# Changing a minibinder against a YbaB/EbfC family protein

The target is a YbaB/EbfC family nucleoid-associated protein from Nonomuraea.

Target sequence: MFDFDPAAVTPEELDRIGRRADEAMSELATAMDGLGEVTGEGTAAGGQVQATVEADGLVRDIRLDARVLRTMGSDELAEAIVAALRAAQLSARGQLEERLAAAQGGERLPFDLGDVGRRFEAVQSAFLSALPRR

Starting minibinder: SALKIIKELIKVAENQLEKVEENFEANAEKKKELRKLRKKEPKDEDIQALVKIKLKILDTMDDGLDIFTGFWENIKKGLEAQEKKFSQ

A model of the two together, with the target as the first chain:
């Protein structure tokens, strides 16, 4: 049975620490790539107007129920489109913030982007401390 | 390696900011065309109403682009601070 000795760090333990750091960084990169795929949707006029926006602010789509062309004046339709757009923009931002918060709250990945460097420094410092002195 | 991944993440944020800037520029060009049309047809009530609506939609789109600029700039700044620490 292997007894744990925190004062003795083996090369295999250093390899495990390094692989865990690389895995955490790779998972963060995957999460950040996924943020670019976020879309927000917003509606107005009882769902008769719908807008979709992307994470870079691009309006992907505006959809109108055909009945709005019979039942709304141009100013009323414009206000509904604006409202749907604003709702979509806020939805996309909320999802971006929520995904970043969830990645941090996942307990295995740093969510705080400044924390990524601190975790790498901890692994590097442990590695350097385990090397023989000159 | 952590430094390589940080640099890749900075590029992701930079790509998003470039897309946001391209969208600002496209909107500005569309507004310029609409203002030109408004001046060309000052007494056409249908054109004036249409231009007013389209400019309002473009302004709303720009408000959204400001929100996304702020989000991606904050991410980029945090990553750049970490990159600097690893490079020292």
């Amino acid at each position: 049975m292997f007894d744990f000795d925190p004062a003795a760090v083996t090369p295999e333990e250093l390899d495990r620490i390094g692989r865990r750091a690389d895995e955490a960084m790779s998972e963060l990169a995957t999460a950040m790539d996924g943020l670019g795929e976020v879309t927000g949707e917003g509606t107005a006029a009882g769902g008769q107007v719908q807008a979709t926006v992307e994470a870079d602010g691009l309006v992907r789509d505006i959809r109108l129920d055909a009945r709005v062309l019979r039942t709304m004046g141009s100013d009323e339709l414009a206000e509904a489109i604006v409202a749907a757009l604003r709702a979509a923009q806020l939805s996309a931002r909320g999802q971006l913030e929520e995904r970043l918060a969830a990645a941090q709250g996942g307990e295995r990945l740093p969510f705080d982007l400044g924390d990524v460097g601190r975790r790498f420094e901890a692994v590097q410092s442990a590695f350097l401390s385990a090397l023989p002195r000159r | 390696s952590a430094l390589k991944i940080i640099k890749e993440l900075i590029k992701v944020a930079e790509n998003q900011l470039e897309k946001v800037e391209e969208n600002f520029e496209a909107n500005a060009e569309k507004k310029k065309e609409l203002r030109k049309l408004r001046k060309k047809e000052p007494k056409d009530e249908d054109i004036q109403a249409l231009v007013k609506i389209k400019l309002k939609i473009l302004d709303t789109m720009d408000d959204g682009l400001d929100i996304f600029t702020g989000f991606w700039e904050n991410i980029k700044k945090g990553l750049e601070a970490q990159e600097k620490k690893f490079s020292q």

Every structure and effect described here rests on computational prediction, not measurement.

## Variant 1: F68S+F71L

With F68S+F71L, predicted binding worsens sharply, so the starting design remains the running best. Both phenylalanines sit on the binder's second helix: Phe68 lies against the target's Ala55–Gly57 loop, Ala92 and Leu96, while Phe71 meets target Leu35, Leu96 and Leu100. The variant cannot be placed reliably on the target. Losing so much nonpolar surface is a likely cause, though the two changes cannot be judged separately.

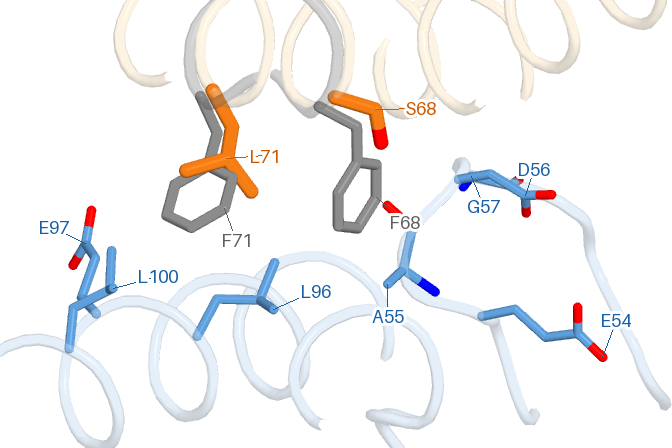
F68S+F71L laid onto the earlier pose, with old side chains in gray, new ones in orange, and target residues, including Asp56, Leu96 and Leu100, in blue. Only one of the repeated predictions is pictured each time, with dashes for its possible hydrogen bonds; a bond that most other predictions lack is treated as absent in the text.

## Variant 2: L9V

The predicted affinity of L9V, set against the running best, comes out even. Leu9, on the binder's first helix, touches target Leu28, Ala29 and Met32. The shorter valine keeps the last two, which suggests that reaching Leu28 is optional. The change is not kept.

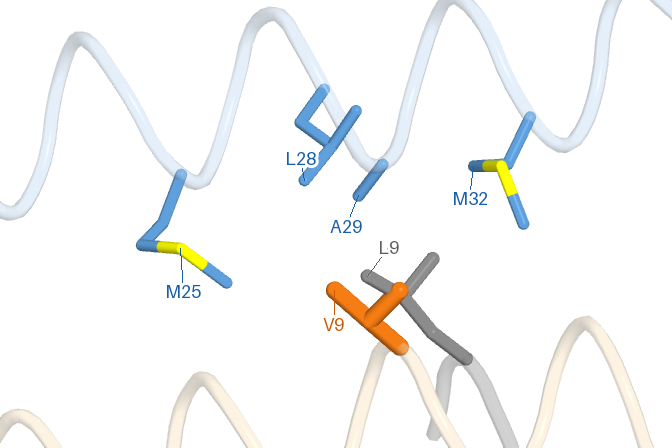
L9V beside target Leu28, Ala29 and Met32.

## Variant 3: F71Y+F86V

F71Y+F86V seems to hurt predicted binding badly and is dropped. Tyrosine adds a hydroxyl to a binder ring that sat among target leucines, while valine removes the ring that met target Phe120. No dependable bound arrangement emerges. Burying a polar group, losing an aromatic contact, or both could be responsible.

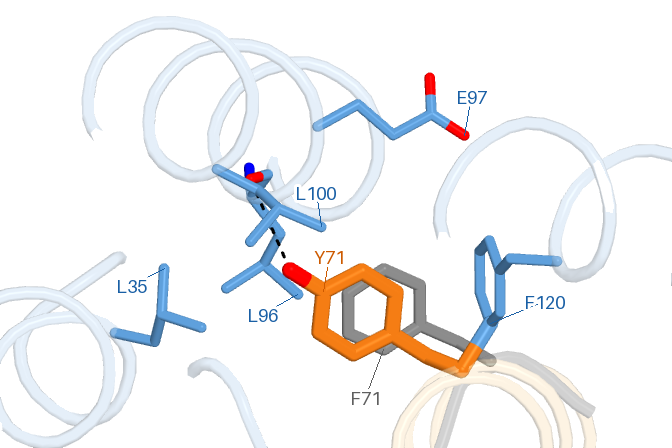
F71Y with target Leu35, Leu96 and Leu100.

## Variant 4: K85I

With K85I, predicted binding improves. Lys85, near the end of the binder's second helix, only grazes target Glu121, and isoleucine finds no consistent partner, so the contacts do not explain the gain. This variant becomes the running best.

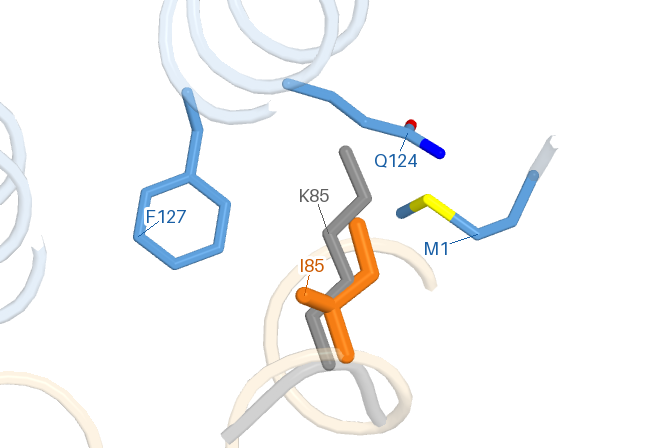
K85I, with the old binder laid onto the new pose, near target Met1, Gln124 and Phe127.

## Variant 5: F68I+L79F

Set against the running best, F68I+L79F comes out behind in modelled affinity. Binder Ile68 only brushes target Ala55 and Leu96, where phenylalanine rested against both, along with Gly57 and Ala92. Binder Phe79 keeps leucine's contact with target Met32 and adds Leu28 and Val116.

The binder also shifts, gaining some contacts elsewhere and losing others. The looser fit at position 68 plausibly outweighs the additions, but neither change is tested alone, and neither is kept.

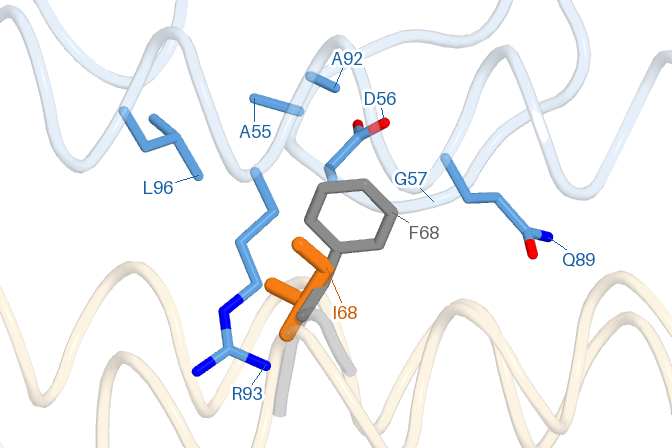
F68I with the target's Ala55–Gly57 loop, Ala92 and Leu96.

## Variant 6: I85M

I85M looks neutral for predicted binding. The binder's new methionine reaches target Glu121, while a salt bridge between binder Lys56 and target Glu79 disappears. The two effects may offset each other, and Ile85 stays.

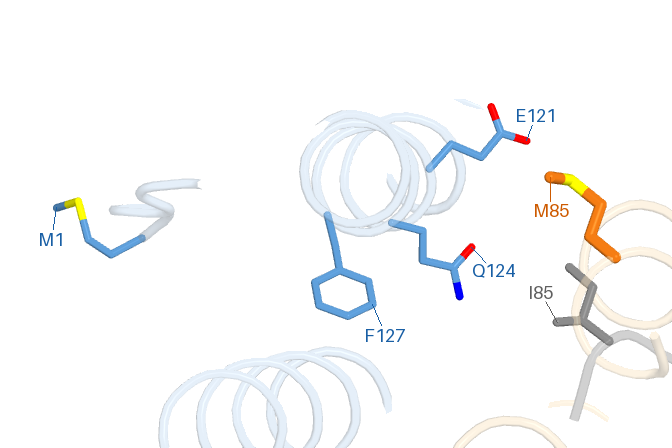
I85M near target Glu121, Gln124 and Phe127.

## Variant 7: N74Y+I85Q

With N74Y+I85Q, binding is predicted to worsen. Asn74, on the binder's second helix, hydrogen-bonds to the backbone of target Leu113. Tyrosine bonds to the backbone of target Asp112 instead and leans on that residue and Phe111. Binder Gln85, like the isoleucine before it, has no lasting contact. These contacts do not reveal which change is costly, and both are dropped.

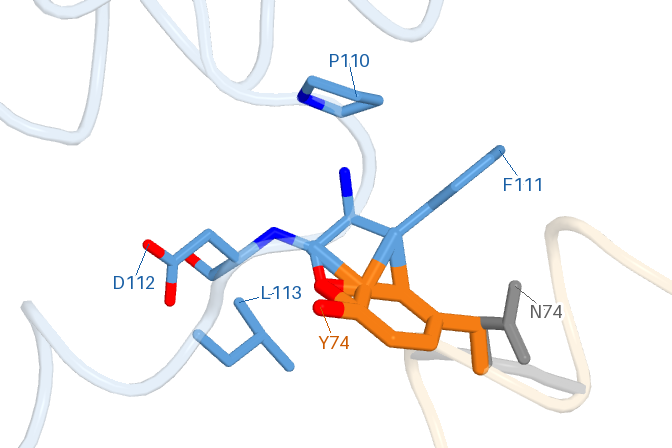
N74Y, with the old binder laid onto the new pose, beside target Phe111, Asp112 and Leu113.

## Variant 8: F68D

The computed affinity of F68D falls far behind the running best, and the variant has no convincing placement on the target. Aspartate puts a short, charged side chain where the binder's ring covered target Ala55, Gly57, Ala92 and Leu96. It probably leaves a gap and is costly to strip of water. Together with the serine and isoleucine variants, this single change points to a need for a large nonpolar ring. Phe68 stays.

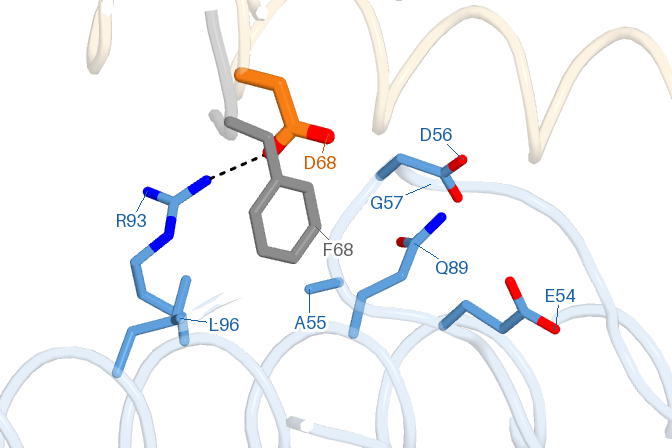
F68D with target Glu54 through Gly57, Arg93 and Leu96.

## Variant 9: N74D

N74D seems to leave predicted binding where it was. The binder gives up its hydrogen bond to the backbone of target Leu113, gaining a contact with Val116 and a salt bridge with Arg119. That looks like an even trade, so Asn74 is retained.

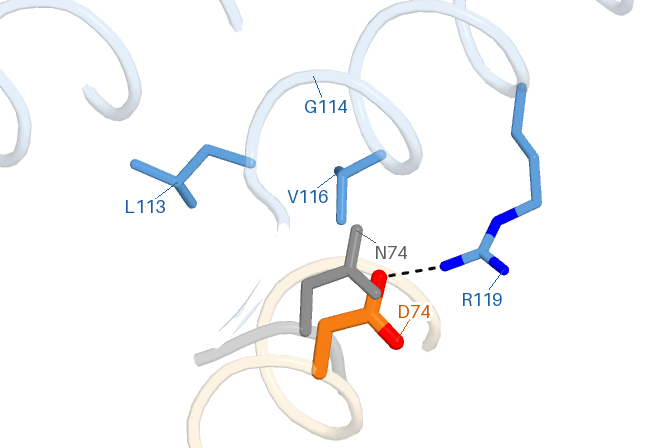
N74D near target Leu113, Val116 and Arg119.

## Variant 10: N23L+T60W

With N23L+T60W, modelled binding worsens greatly, and the pair is discarded. Asn23, on the binder's first helix, skims the target's Asp56–Leu58 stretch. Thr60, on the second, fits against target Val82 and Leu85, and its backbone hydrogen-bonds to Gln89. Tryptophan may be too bulky for that close approach, but with two changes and no trustworthy model of the complex, the cause remains uncertain.

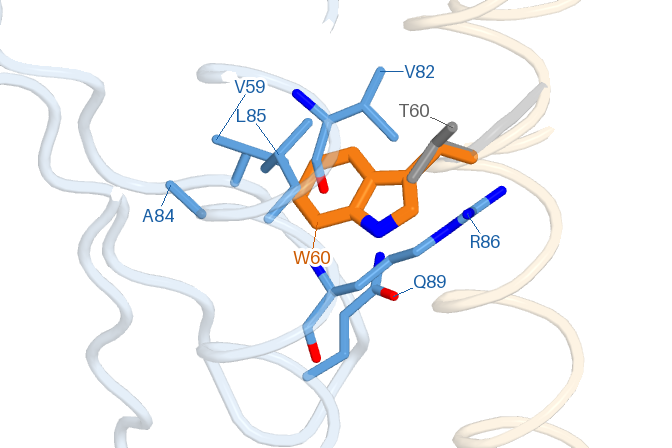
T60W laid onto the earlier pose, with target Val82, Leu85, Arg86 and Gln89.

## Variant 11: I67W

The predicted affinity of I67W comes out far ahead of the running best. Ile67, on the binder's second helix, touches only target Arg93, whereas tryptophan spans Arg93, Leu96 and Glu97. Its broad ring probably helps by covering both the leucine and the hydrocarbon stems of the charged residues.

Elsewhere, binder Ile85 picks up target Glu121, and binder Lys56 loses its salt bridge to target Glu79. I67W joins K85I in the running best.

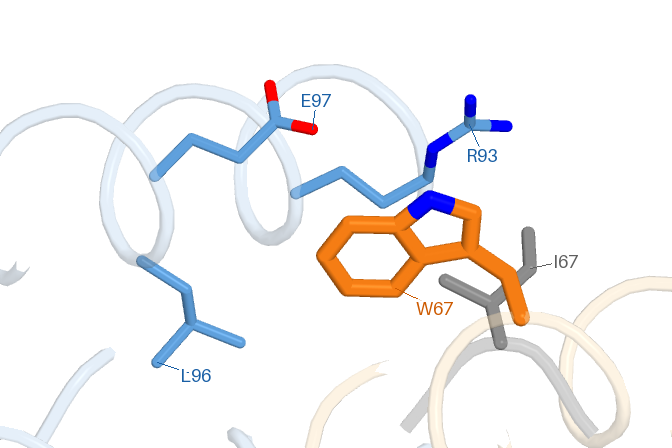
I67W against target Arg93, Leu96 and Glu97.

## Variant 12: W67Y

W67Y appears to hurt predicted binding. The binder's tyrosine still meets target Arg93 but no longer reaches Leu96 or Glu97. Since isoleucine has the same limited reach, the benefit seems to depend on tryptophan's larger surface more than on simply being aromatic. Trp67 stays.

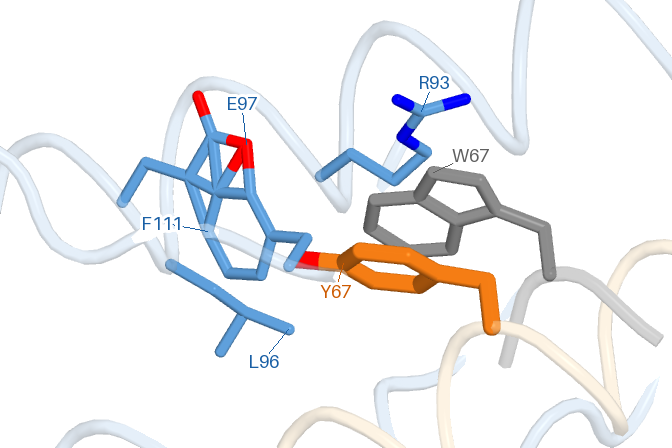
W67Y with target Arg93, Leu96, Glu97 and Phe111.

## Variant 13: K52R

With K52R, predicted binding holds. Lys52, on the binder's second helix, forms a salt bridge with target Asp75. Arginine preserves it and adds a hydrogen bond to target Ser74, while binder Ile85 loses touch with target Glu121. Exchanging one positive side chain for another brings no apparent advantage, and the change is not kept.

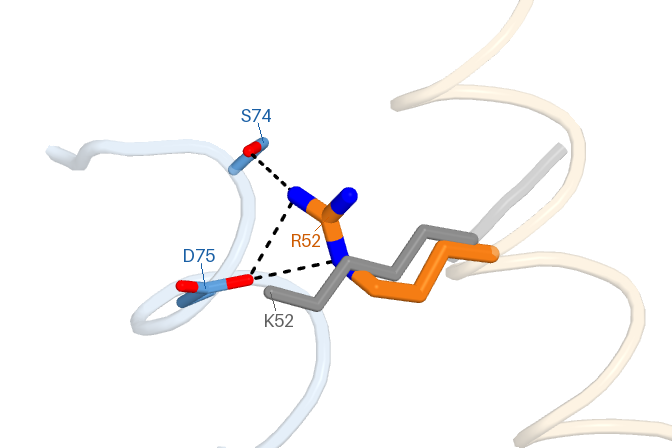
K52R beside target Ser74 and Asp75.

## Variant 14: L9Y+K52G

In computed affinity, L9Y+K52G trails the running best. Binder Tyr9 keeps target Ala29 and Met32 and hydrogen-bonds to the Ala29 backbone, but loses Leu28. Binder Gly52 gives up the salt bridge to target Asp75.

L9V also lost Leu28 at no evident cost, so that loss is an unlikely explanation. Tyrosine's bulk, the missing charge or glycine's tendency to loosen helices could each contribute. Both changes are dropped.

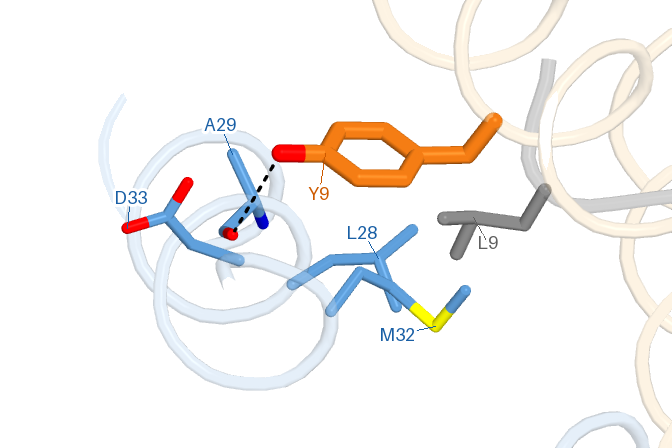
L9Y with target Leu28, Ala29, Met32 and Asp33.

## Variant 15: I53L

I53L seems neutral for modelled binding. Ile53, on the binder's second helix, touches target Ser74 and Ala78, while leucine retains only Ala78. The two side chains are alike in size and greasiness, and the site apparently accepts either. Ile53 stays.

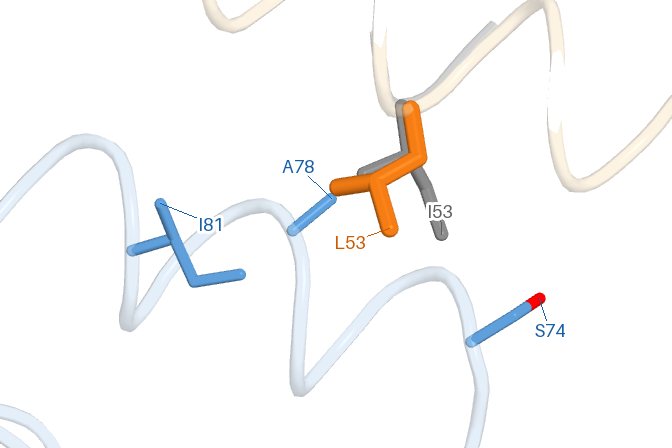
I53L near target Ser74, Ala78 and Ile81.

## Variant 16: K52H+M61E

With K52H+M61E, predicted binding improves greatly, and both changes are carried forward. Binder His52 gives up lysine's salt bridge and only grazes target Asp75 and Ala78. Further along the same helix, Met61 touched target Val59 alone, whereas Glu61 lies against Leu58 and Val59 and hydrogen-bonds to the Val59 backbone.

A carboxylate is a good partner for a loop's exposed backbone NH, making this a plausible source of the gain, although neither change is isolated. The wider interface adjusts too: binder Ala2, Ile53 and Ile57 gain target Ala21, Leu77 and Leu85, respectively. Binder Lys19 and Val20 leave target Asp56, and Ile53 leaves target Ser74.

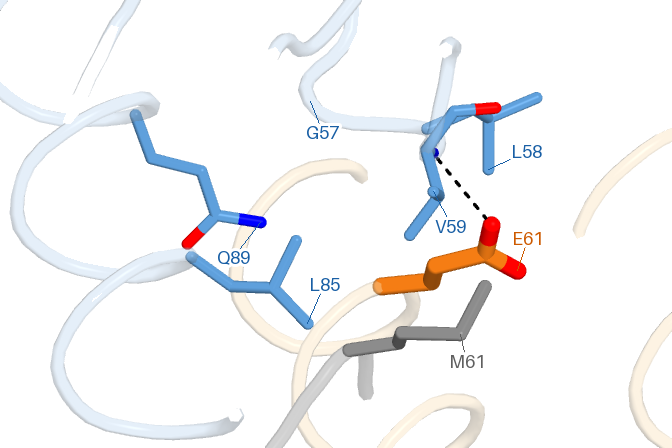
M61E with target Gly57, Leu58, Val59, Leu85 and Gln89.

## The resulting design

The best design overall carries K52H+M61E+I67W+K85I. It is predicted to bind far better than the start, and its interface is modelled with confidence.

Final sequence: SALKIIKELIKVAENQLEKVEENFEANAEKKKELRKLRKKEPKDEDIQALVHIKLKILDTEDDGLDWFTGFWENIKKGLEAQEKIFSQ

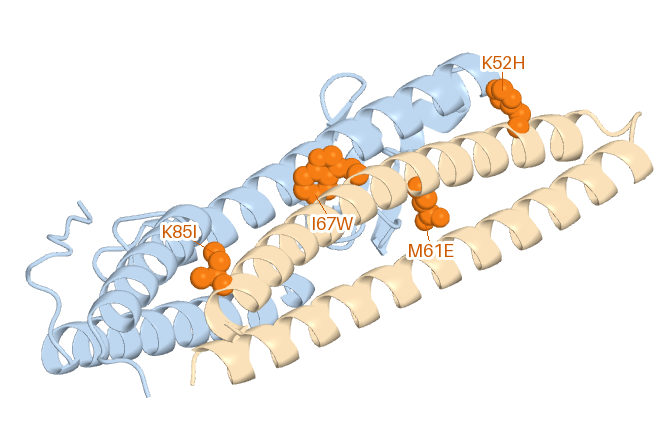
The whole final complex, with the target in pale blue, the binder in pale orange, and side chains that differ from the start as orange spheres.

## What this target wants from a binder

The predictions favor an aromatic cluster on the binder's second helix. Trp67, Phe68 and Phe71 all meet target Leu96, with Trp67 extending across Arg93 and Glu97, Phe68 toward Ala55 and Asp56, and Phe71 toward Leu35 and Leu100. Single changes support tryptophan at 67 and phenylalanine at 68, while the case for Phe71 rests on paired changes.

Around that cluster, the favored design uses nonpolar side chains against the target's helices: binder Leu9, Trp72 and Ile75 meet target Met32, binder Ile53 meets target Leu77 and Ala78, and binder Phe86 meets target Phe120. Similar aliphatic residues are tolerated at 9 and 53. The predictions also favor binder Glu61 bonding to the target's Val59 backbone, at least alongside His52, and isoleucine or methionine over lysine at binder position 85.

They argue against a small or charged residue at binder position 68 and, less certainly, against great bulk at 60, a hydroxyl or a lost ring at 71, and a smaller residue at 86. New polar contacts from Arg52 or Asp74 bring no predicted benefit. The clearest predicted gain from a single change comes with a broad ring that covers more of the target helix around Leu96.